# Shaping a nanobody against a Bacillota DNA-binding protein

A lone phenylalanine is the only aromatic residue in this site on a DNA-binding protein from Bacillota. It sits on a helix, in a patch that also holds leucines, alanines, a methionine and two lysines.

Target sequence: MGITAITKETRRMSYDEVLESCGMMQLKCLAALVFVGLPLTANELAKKMANSGAIPYFDRNFVHPRLNELVEKGLVEVKGKRKCTVTGKTCAEYYLSDEGMKVILQLL

Starting nanobody (VHH): QVQLVESGGGLVQAEGSLRLSCLVSGDTSNTLFAGWYRQAPGKQREFVARIILGAGTQYADSVRGRFTISKDNSKKTLYLQMGSLQPEDTAVYYCRLRGRTSYWGQGTQVTVSS

In silico complex, binder last:
């Protein structure tokens, strides 16, 4: 039994701490995901956000790094892989984790 | 600093219409959603309508189909078009911008007579 298994503990952040740790584009991605209500690929999310004005034009680079950052924070999860409706290629799809959902719902 | 100023309230007969305006000044680059709330005498402030910026609109069940939220970015103005007004819609109406924090306007009184 390793010492690291006993001494490691996941700290649960308050909603205020999470909000302060997130950039505005990260929060915009969370808001767009909760509104859509379905897992999306990075390109699908970017297209929806561009169409609705959350980003100035369709470019995956506004969105995909934010999704990676949000996965690292535990607010977004990779839910699987599937054929992307924008590119036709198989790629990861993303959605809010339980913690990410709780965070964004507090703003609403 | 963000400032919000509501206007367009007043006295209206039941089944009438009003359009509320919220003029927004200051830096709004950190806004996630904009919306309208209301507070009737003796009640807690309640949600009416919001735009989740870059996503879409949401409405309270009590106003769905009667009220429409919109914005005009060139005029920096948030609107609430209120139709088929009823006496229970009587309240002070507040606009809100939400980012990391909330900004609220001063409120505008809407009174619906029977």
């Amino acid at each position: 039994m390793g010492i690291t298994a006993i001494t490691k503990e996941t700290r649960r952040m308050s909603y205020d701490e999470v909000l302060e740790s997130c950039g505005m584009m990260q929060l915009k991605c969370l808001a767009a995901l909760v509104f859509v209500g379905l897992p999306l690929t990075a390109n699908e999310l970017a297209k929806k956000m561009a169409n609705s004005g959350a980003i100035p034009y369709f470019d995956r680079n506004f969105v995909h790094p934010r999704l990676n950052e949000l996965v690292e924070k535990g607010l977004v999860e990779v839910k699987g892989k599937r054929k992307c409706t924008v590119t036709g290629k198989t790629c990861a799809e993303y959605y809010l984790s339980d913690e990410g959902m709780k965070v964004i719902l507090q703003l609403l | 600093q963000v400032q919000l100023v509501e206007s367009g309230g007043g006295l209206v007969q039941a089944e009438g219409s009003l359009r509320l305006s919220c003029l927004v000044s200051g830096d709004t680059s950190n806004t996630l959603f904009a919306g309208w709330y209301r507070q009737a005498p003796g009640k807690q402030r309640e949600f009416v309508a919001r735009i989740i910026l870059g996503a879409g609109t949401q409405y309270a069940d009590s106003v769905r189909g009667r009220f429409t939220i919109s914005k005009d970015n060139s005029k920096k103005t948030l609107y609430l078009q209120m139709g088929s007004l009823q006496p229970e819609d009587t309240a002070v109406y507040y606009c809100r911008l939400r980012g990391r924090t909330s900004y609220w306007g001063q409120g505008t009184q809407v009174t619906v007579s029977s």

Residues are numbered sequentially along each chain, without an antibody numbering scheme. All structures were computed, and every effect on binding is a prediction, drawn from how a model scored the interface, with nothing measured.

At the start, the binder's CDR1 lay against target M24, L27, K28, L107 and L108. CDR2 reached that phenylalanine, F35, along with target S52 and L108, while CDR3 met target L107 and the backbone of L19 and C22. Each step mutated the binder in the best design so far and was compared with that design.

## 1. F33E

With F33E in CDR1, the modelled interface deteriorated. The phenylalanine had rested against target L107 and L108, and the glutamate variant could not be placed with confidence. A charge beside two leucines was probably costly, since they could not replace the water it would shed. The starting design was retained.

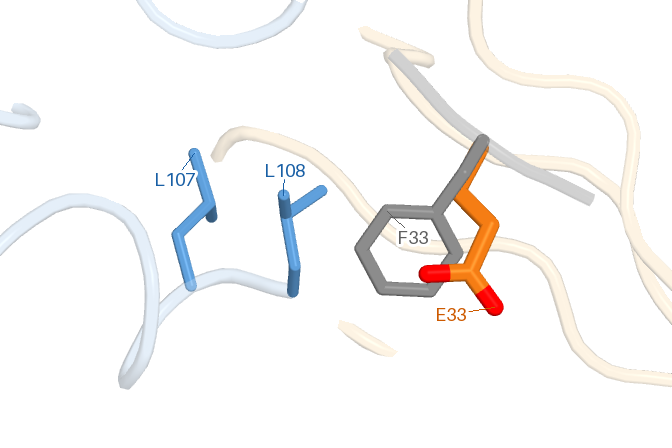
F33E near target L107 and L108, with the old side chain in gray, the new one in orange and target residues in blue. Here and below, any dashes link polar atoms that lie close in one sampled model; only those that persist from model to model count as bonds in the text.

## 2. A55S

A55S in CDR2 improved the modelled interface greatly and was carried forward. The alanine had leaned on target F35, whereas serine only grazed F35 and S52. Binder G54 lost its backbone hydrogen bond to target S52, but binder S29 gained one to target K28, binder F33 reached target I104, and binder L53 met target A31. The benefit seemed to come from a better seating of the loops, as the serine itself touched so little.

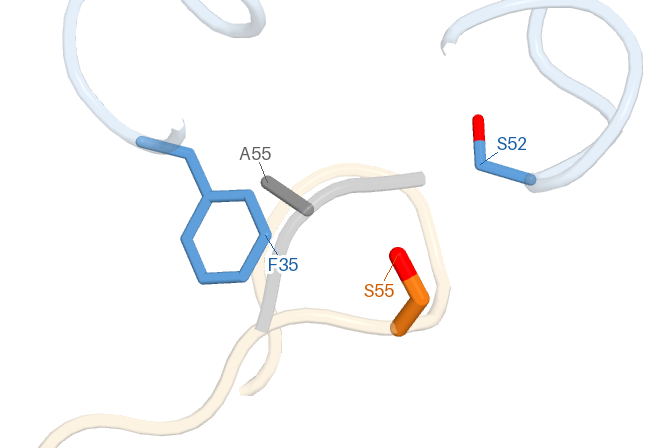
A55S with target F35 and S52, the old binder laid onto the new pose.

## 3. R98V

R98V in CDR3 was inferior by the score and was dropped. Valine touched target L107 as arginine had, but the backbone hydrogen bond from binder S29 to target K28 disappeared. Keeping a nonpolar contact with the leucine was apparently not enough to replace the long, charged side chain.

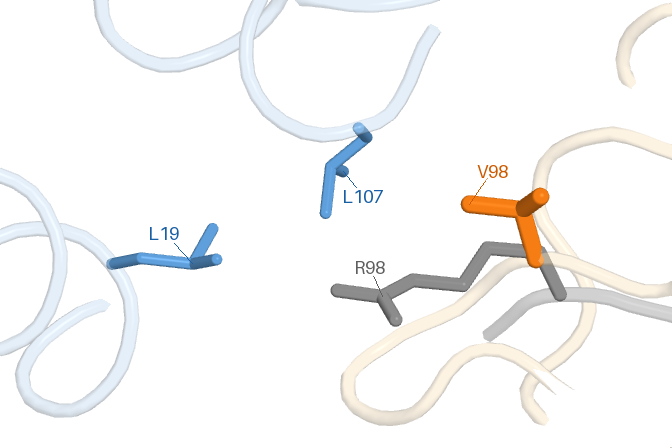
R98V with target L19 and L107.

## 4. F33V/G56M

The modelled interface improved with F33V/G56M, which became the best design so far. In CDR1, F33 had covered target A31, I104, L107 and L108, while valine only brushed the two leucines. In CDR2, G56 had hardly reached target F35, while methionine lay against A32, F35 and K48.

Binder I52 also gained target L108 and binder Q58 gained target F35, although the bond between binder S29 and target K28 was lost. A flexible, nonpolar methionine plausibly suited the aromatic ring and the lysine's hydrocarbon stem, but neither mutation was tested alone.

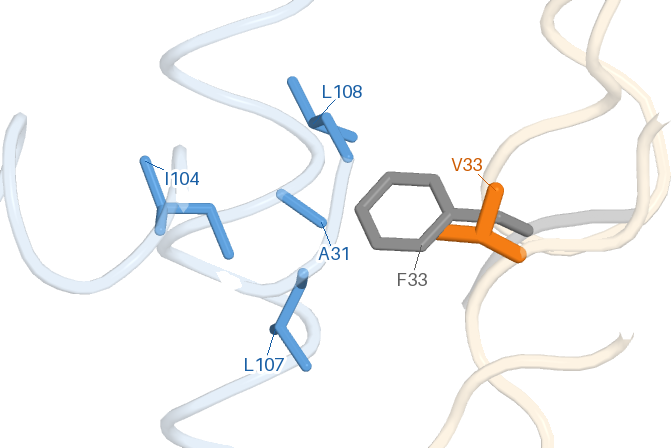
F33V with target A31, I104, L107 and L108.

## 5. I52P

I52P caused a large deterioration in the modelled interface and was discarded. This CDR2 isoleucine had bridged target A31, F35 and L108, and proline kept only F35. Binder N30 left target M24, while binder R98 picked up target L108. Proline probably lacked the reach to span the patch, and its ring may have strained the loop.

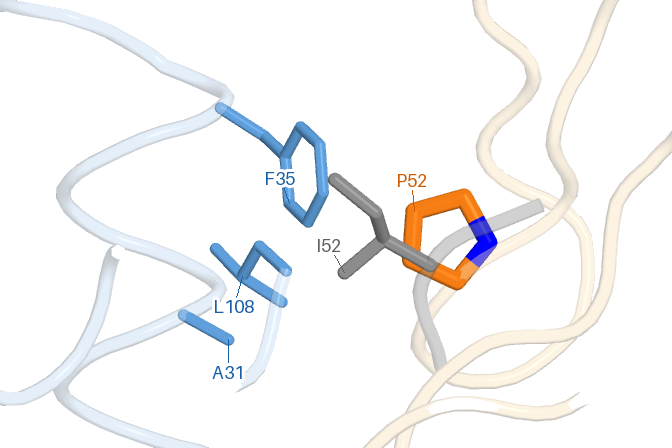
I52P with target A31, F35 and L108.

## 6. R50K/L53M

The CDR2 pair R50K/L53M was far inferior by the score and was not kept. Lysine traded the arginine's packing against target L108 for a hydrogen bond to its backbone. Methionine retained the leucine's contacts with target K28, A31 and A32 but missed A54.

Binder R98 gained a bond to the backbone of target L107, while binder N30 lost its packing on target M24 and binder Q58 left target F35. The new bonds apparently did not repay the lost packing, though the two mutations' shares could not be separated.

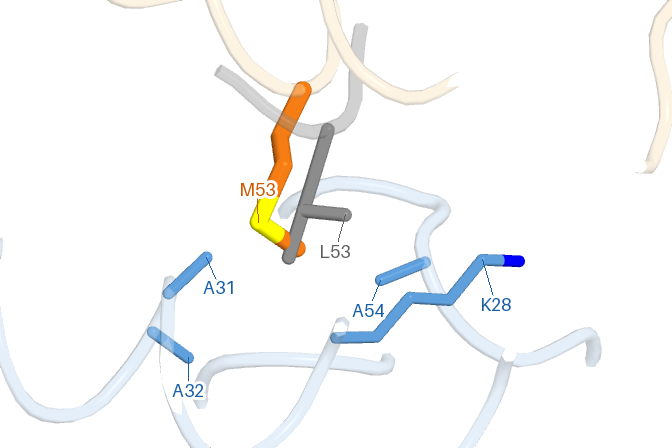
L53M with target K28, A31, A32 and A54.

## 7. Q58H

The modelled interface deteriorated sharply with Q58H, so glutamine stayed. It had lain against target F35 from the end of CDR2, and histidine made no lasting contact with the target. The stiffer ring may have been unable to follow the same path, though one lost contact hardly explained so large a drop.

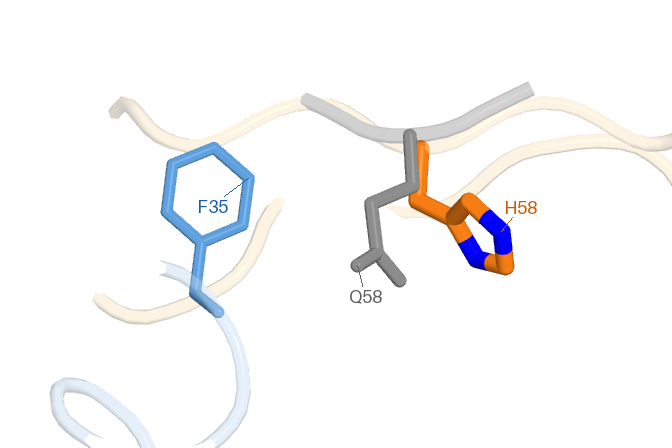
Q58H with target F35.

## 8. G99K

G99K in CDR3 was superior by the score and joined the best design so far. Like the glycine, lysine came only marginally into contact with target L107. The new interaction lay in CDR1, where binder N30 hydrogen-bonded to target K28. Replacing a flexible glycine may have steadied CDR3 and its neighbours, but the contacts did not establish a cause.

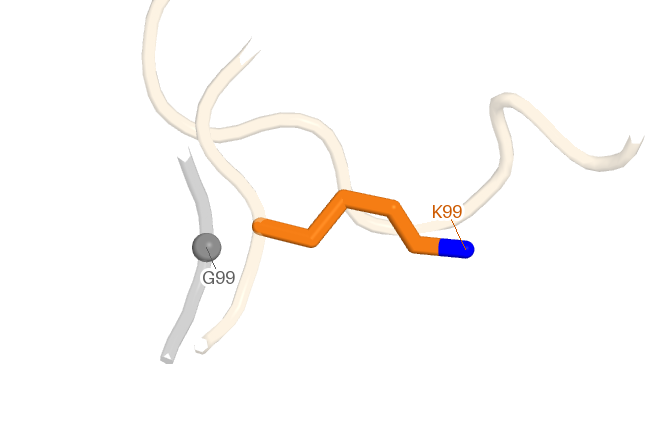
G99K, with no target residue close enough to be drawn.

## 9. S55F

With S55F, the modelled interface deteriorated severely, and the mutation was set aside. The CDR2 serine had by then settled against target S52. Phenylalanine instead met target K28, A32 and A54, and the binder shifted.

Binder L53 gained target L27 and binder M56 gained target A31, but binder L32 lost target L27 and K28, and binder N30 lost its hydrogen bond. The bulky ring seemed to make room for itself at the expense of CDR1.

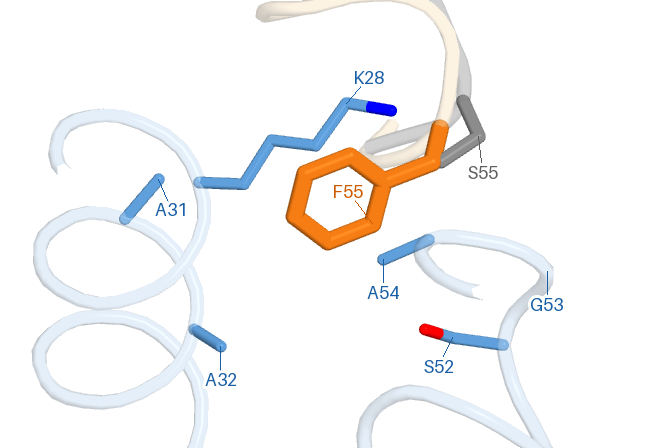
S55F with target K28, A31, A32, S52, G53 and A54, the old binder laid onto the new pose.

## 10. L53Q

L53Q proved far inferior by the score and was dropped. The CDR2 leucine had nestled among target K28, A31, A32 and A54. Glutamine kept K28 and A54 and hydrogen-bonded to the K28 backbone, but gave up A31 and A32. Binder I52, S55 and M56 lost target A31, S52 and K48, respectively. A polar amide was probably a poor match for this alanine-lined surface, even with a bonding partner.

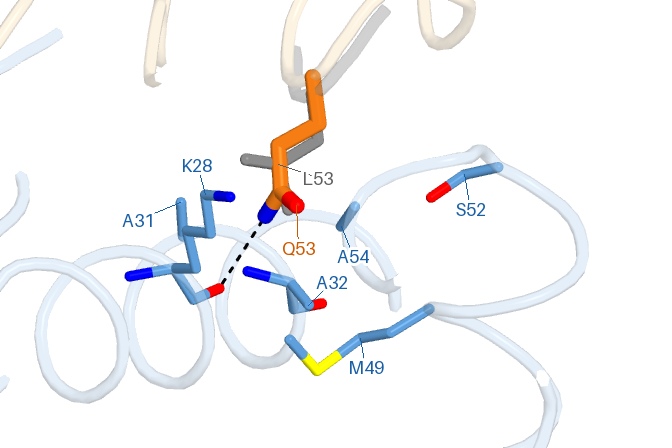
L53Q with target K28, A31, A32, M49, S52 and A54.

## 11. R50W/I52L

A large deterioration of the modelled interface followed R50W/I52L in CDR2, and neither mutation was kept. Tryptophan touched target L108 as arginine had. Leucine held target A31 and F35 but lost the isoleucine's contact with L108. Altered branching at 52 or the loss of charge at 50 could have been responsible, and the pair did not distinguish them.

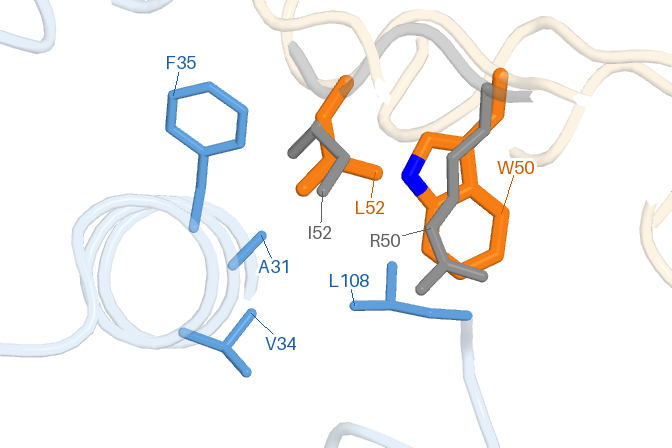
R50W/I52L with target A31, V34, F35 and L108.

## 12. L53A/R100F

By the score, L53A/R100F was markedly inferior, leaving the best design so far unchanged. Alanine kept only target K28 of the leucine's partners. In CDR3, R100 had hydrogen-bonded to the backbone of target L19 and C22 and lain against M24. Phenylalanine, unable to donate such bonds, rested on L19 and E20.

Binder S55 gained target G53 and a bond to the A54 backbone, and binder M56 reached target A31. However, binder L32 left target M24 and K28, and binder N30 lost its bond to K28. Either mutation could have loosened CDR1.

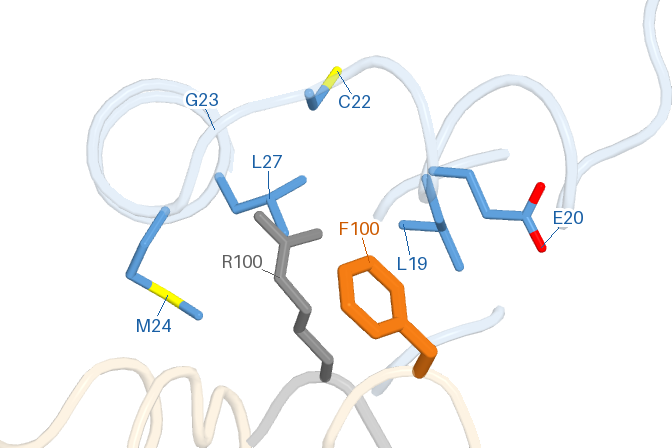
R100F with target L19, E20, C22, G23, M24 and L27.

## 13. R98W

R98W made the modelled interface deteriorate and went no further. Tryptophan kept the arginine's contact with target L107 and added L27, while binder S55 gained a bond to the backbone of target S52. These gains did not explain the decline. Since valine had also fallen short, arginine's charge or flexibility may have mattered more than contact area.

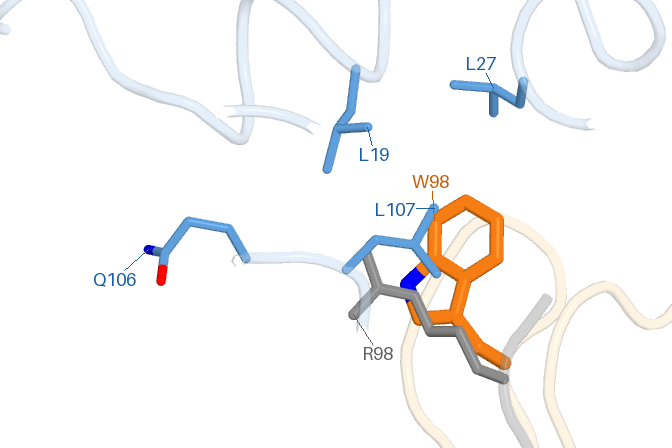
R98W with target L19, L27, Q106 and L107.

## 14. R100N

R100N was much inferior by the score, and arginine remained. Asparagine made neither backbone bond to target L19 or C22 and only skimmed M24. Across the interface, binder I52 lost target A31 and F35. Although asparagine can donate hydrogen bonds, it was probably too short to reach the carbonyls that arginine had engaged.

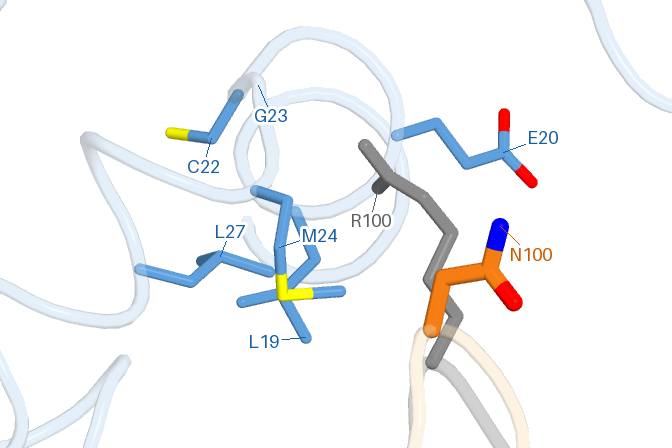
R100N with target L19, E20, C22, G23, M24 and L27.

## 15. M56R

The modelled interface deteriorated under M56R, so methionine was retained in CDR2. Arginine still lay against target F35 and bonded to its backbone, but lost A32 and K48. Binder S55 gained target F35, while binder Q58 left it and binder L53 left target K28. A positive charge near target K48 may have been unwelcome where methionine had offered nonpolar cover.

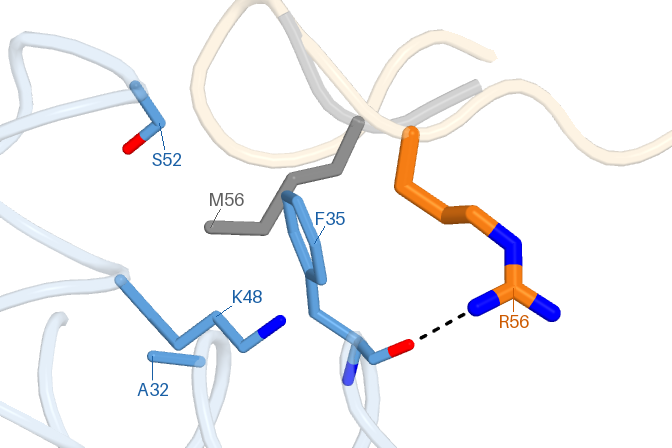
M56R with target A32, F35, K48 and S52.

## 16. M56S/R98L

M56S/R98L came out far inferior by the score and was discarded. Serine kept target F35 but not A32 or K48, while leucine at 98 added target L108 to L107. Binder N30 gained packing on target K28, and binder R50 bonded to the backbone of target L108. Meanwhile, binder L32 lost target L107, and binder I52 lost target A31 and L108. Thinner packing around CDR2 was a plausible cause, but other replacements of R98 had been costly on their own.

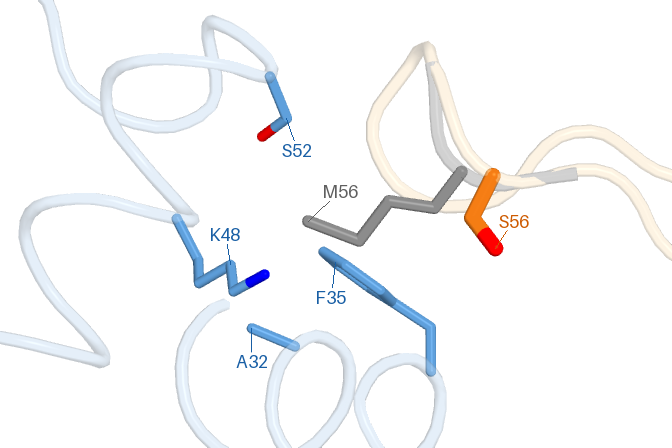
M56S with target A32, F35, K48 and S52.

## 17. R100M

With R100M the modelled interface deteriorated, and the mutation was not adopted. Methionine preserved the contact with target M24 and added L27, but could not make the arginine's bonds to the L19 and C22 backbone. The drop was smaller than with asparagine, suggesting that a long side chain recovered part of arginine's contribution and that the rest required its polar tip.

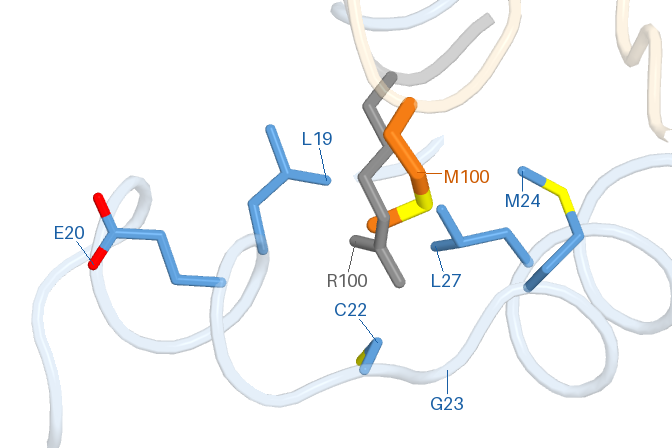
R100M with target L19, E20, C22, G23, M24 and L27.

## 18. L32M/L53Q

L32M/L53Q led to a steep deterioration of the modelled interface and was dropped. Binder L32 in CDR1 had touched target M24, L27, K28 and L107, and binder L53 had covered target K28, A31, A32 and A54. With both replaced, no reliable binding arrangement emerged. L53Q had already been very damaging alone, so little could be concluded about methionine at 32.

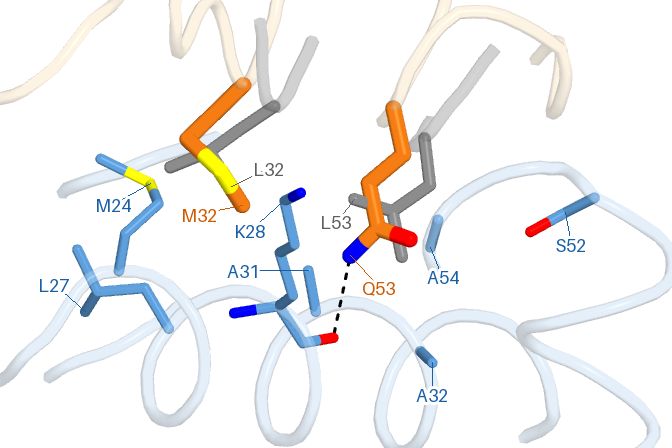
L32M/L53Q with target M24, L27, K28, A31, A32, S52 and A54.

## 19. L32I

L32I left the modelled interface essentially unchanged, and leucine stayed. Isoleucine held target M24, L27 and L107 and gave up only K28. This nonpolar patch apparently accepted either branching pattern in a side chain of that size.

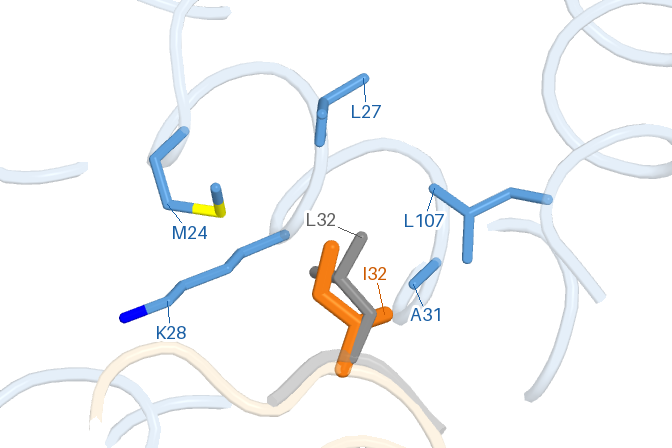
L32I with target M24, L27, K28, A31 and L107.

## The resulting design and what the target wants

The best design overall came from step 8 and carried F33V/A55S/G56M/G99K. It was far superior to the start by the score, and its interface was predicted with confidence.

Final sequence: QVQLVESGGGLVQAEGSLRLSCLVSGDTSNTLVAGWYRQAPGKQREFVARIILGSMTQYADSVRGRFTISKDNSKKTLYLQMGSLQPEDTAVYYCRLRKRTSYWGQGTQVTVSS

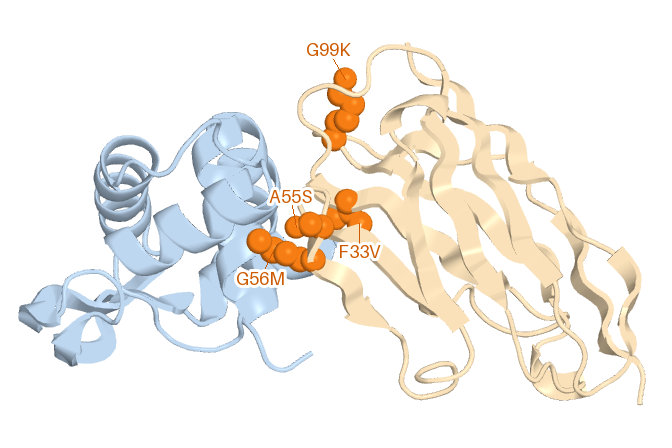
The whole final complex, with the target in pale blue, the binder in pale orange and the side chains that differ from the start as orange spheres.

The predictions favored aliphatic side chains along the target helix running from M24 to F35. In the binder, that meant leucine or isoleucine at 32 against target M24, L27 and L107, isoleucine at 52 bridging target A31, F35 and L108, and leucine at 53 over target K28, A31, A32 and A54. Methionine at 56 and glutamine at 58 completed the cover of target F35, and a small serine suited position 55.

Around that core, the predictions favored long, basic residues. Binder R100 reached the backbone of target L19 and C22, and binder R98 outperformed nonpolar replacements beside target L107. Binder R50 lay against target L108, though it was never varied alone, and the untested R96 bonded to the backbone of target L107 and L108. Lysine at 99 seemed to help indirectly, accompanied by a hydrogen bond from binder N30 to target K28.

The predictions argued against glutamate at 33, proline at 52, glutamine at 53, a bulky ring at 55, arginine at 56, histidine at 58 and removal of the arginines at 98 and 100. They favored keeping the nonpolar packing intact, since variants that traded it for a new side-chain bond to the target backbone were inferior by the score.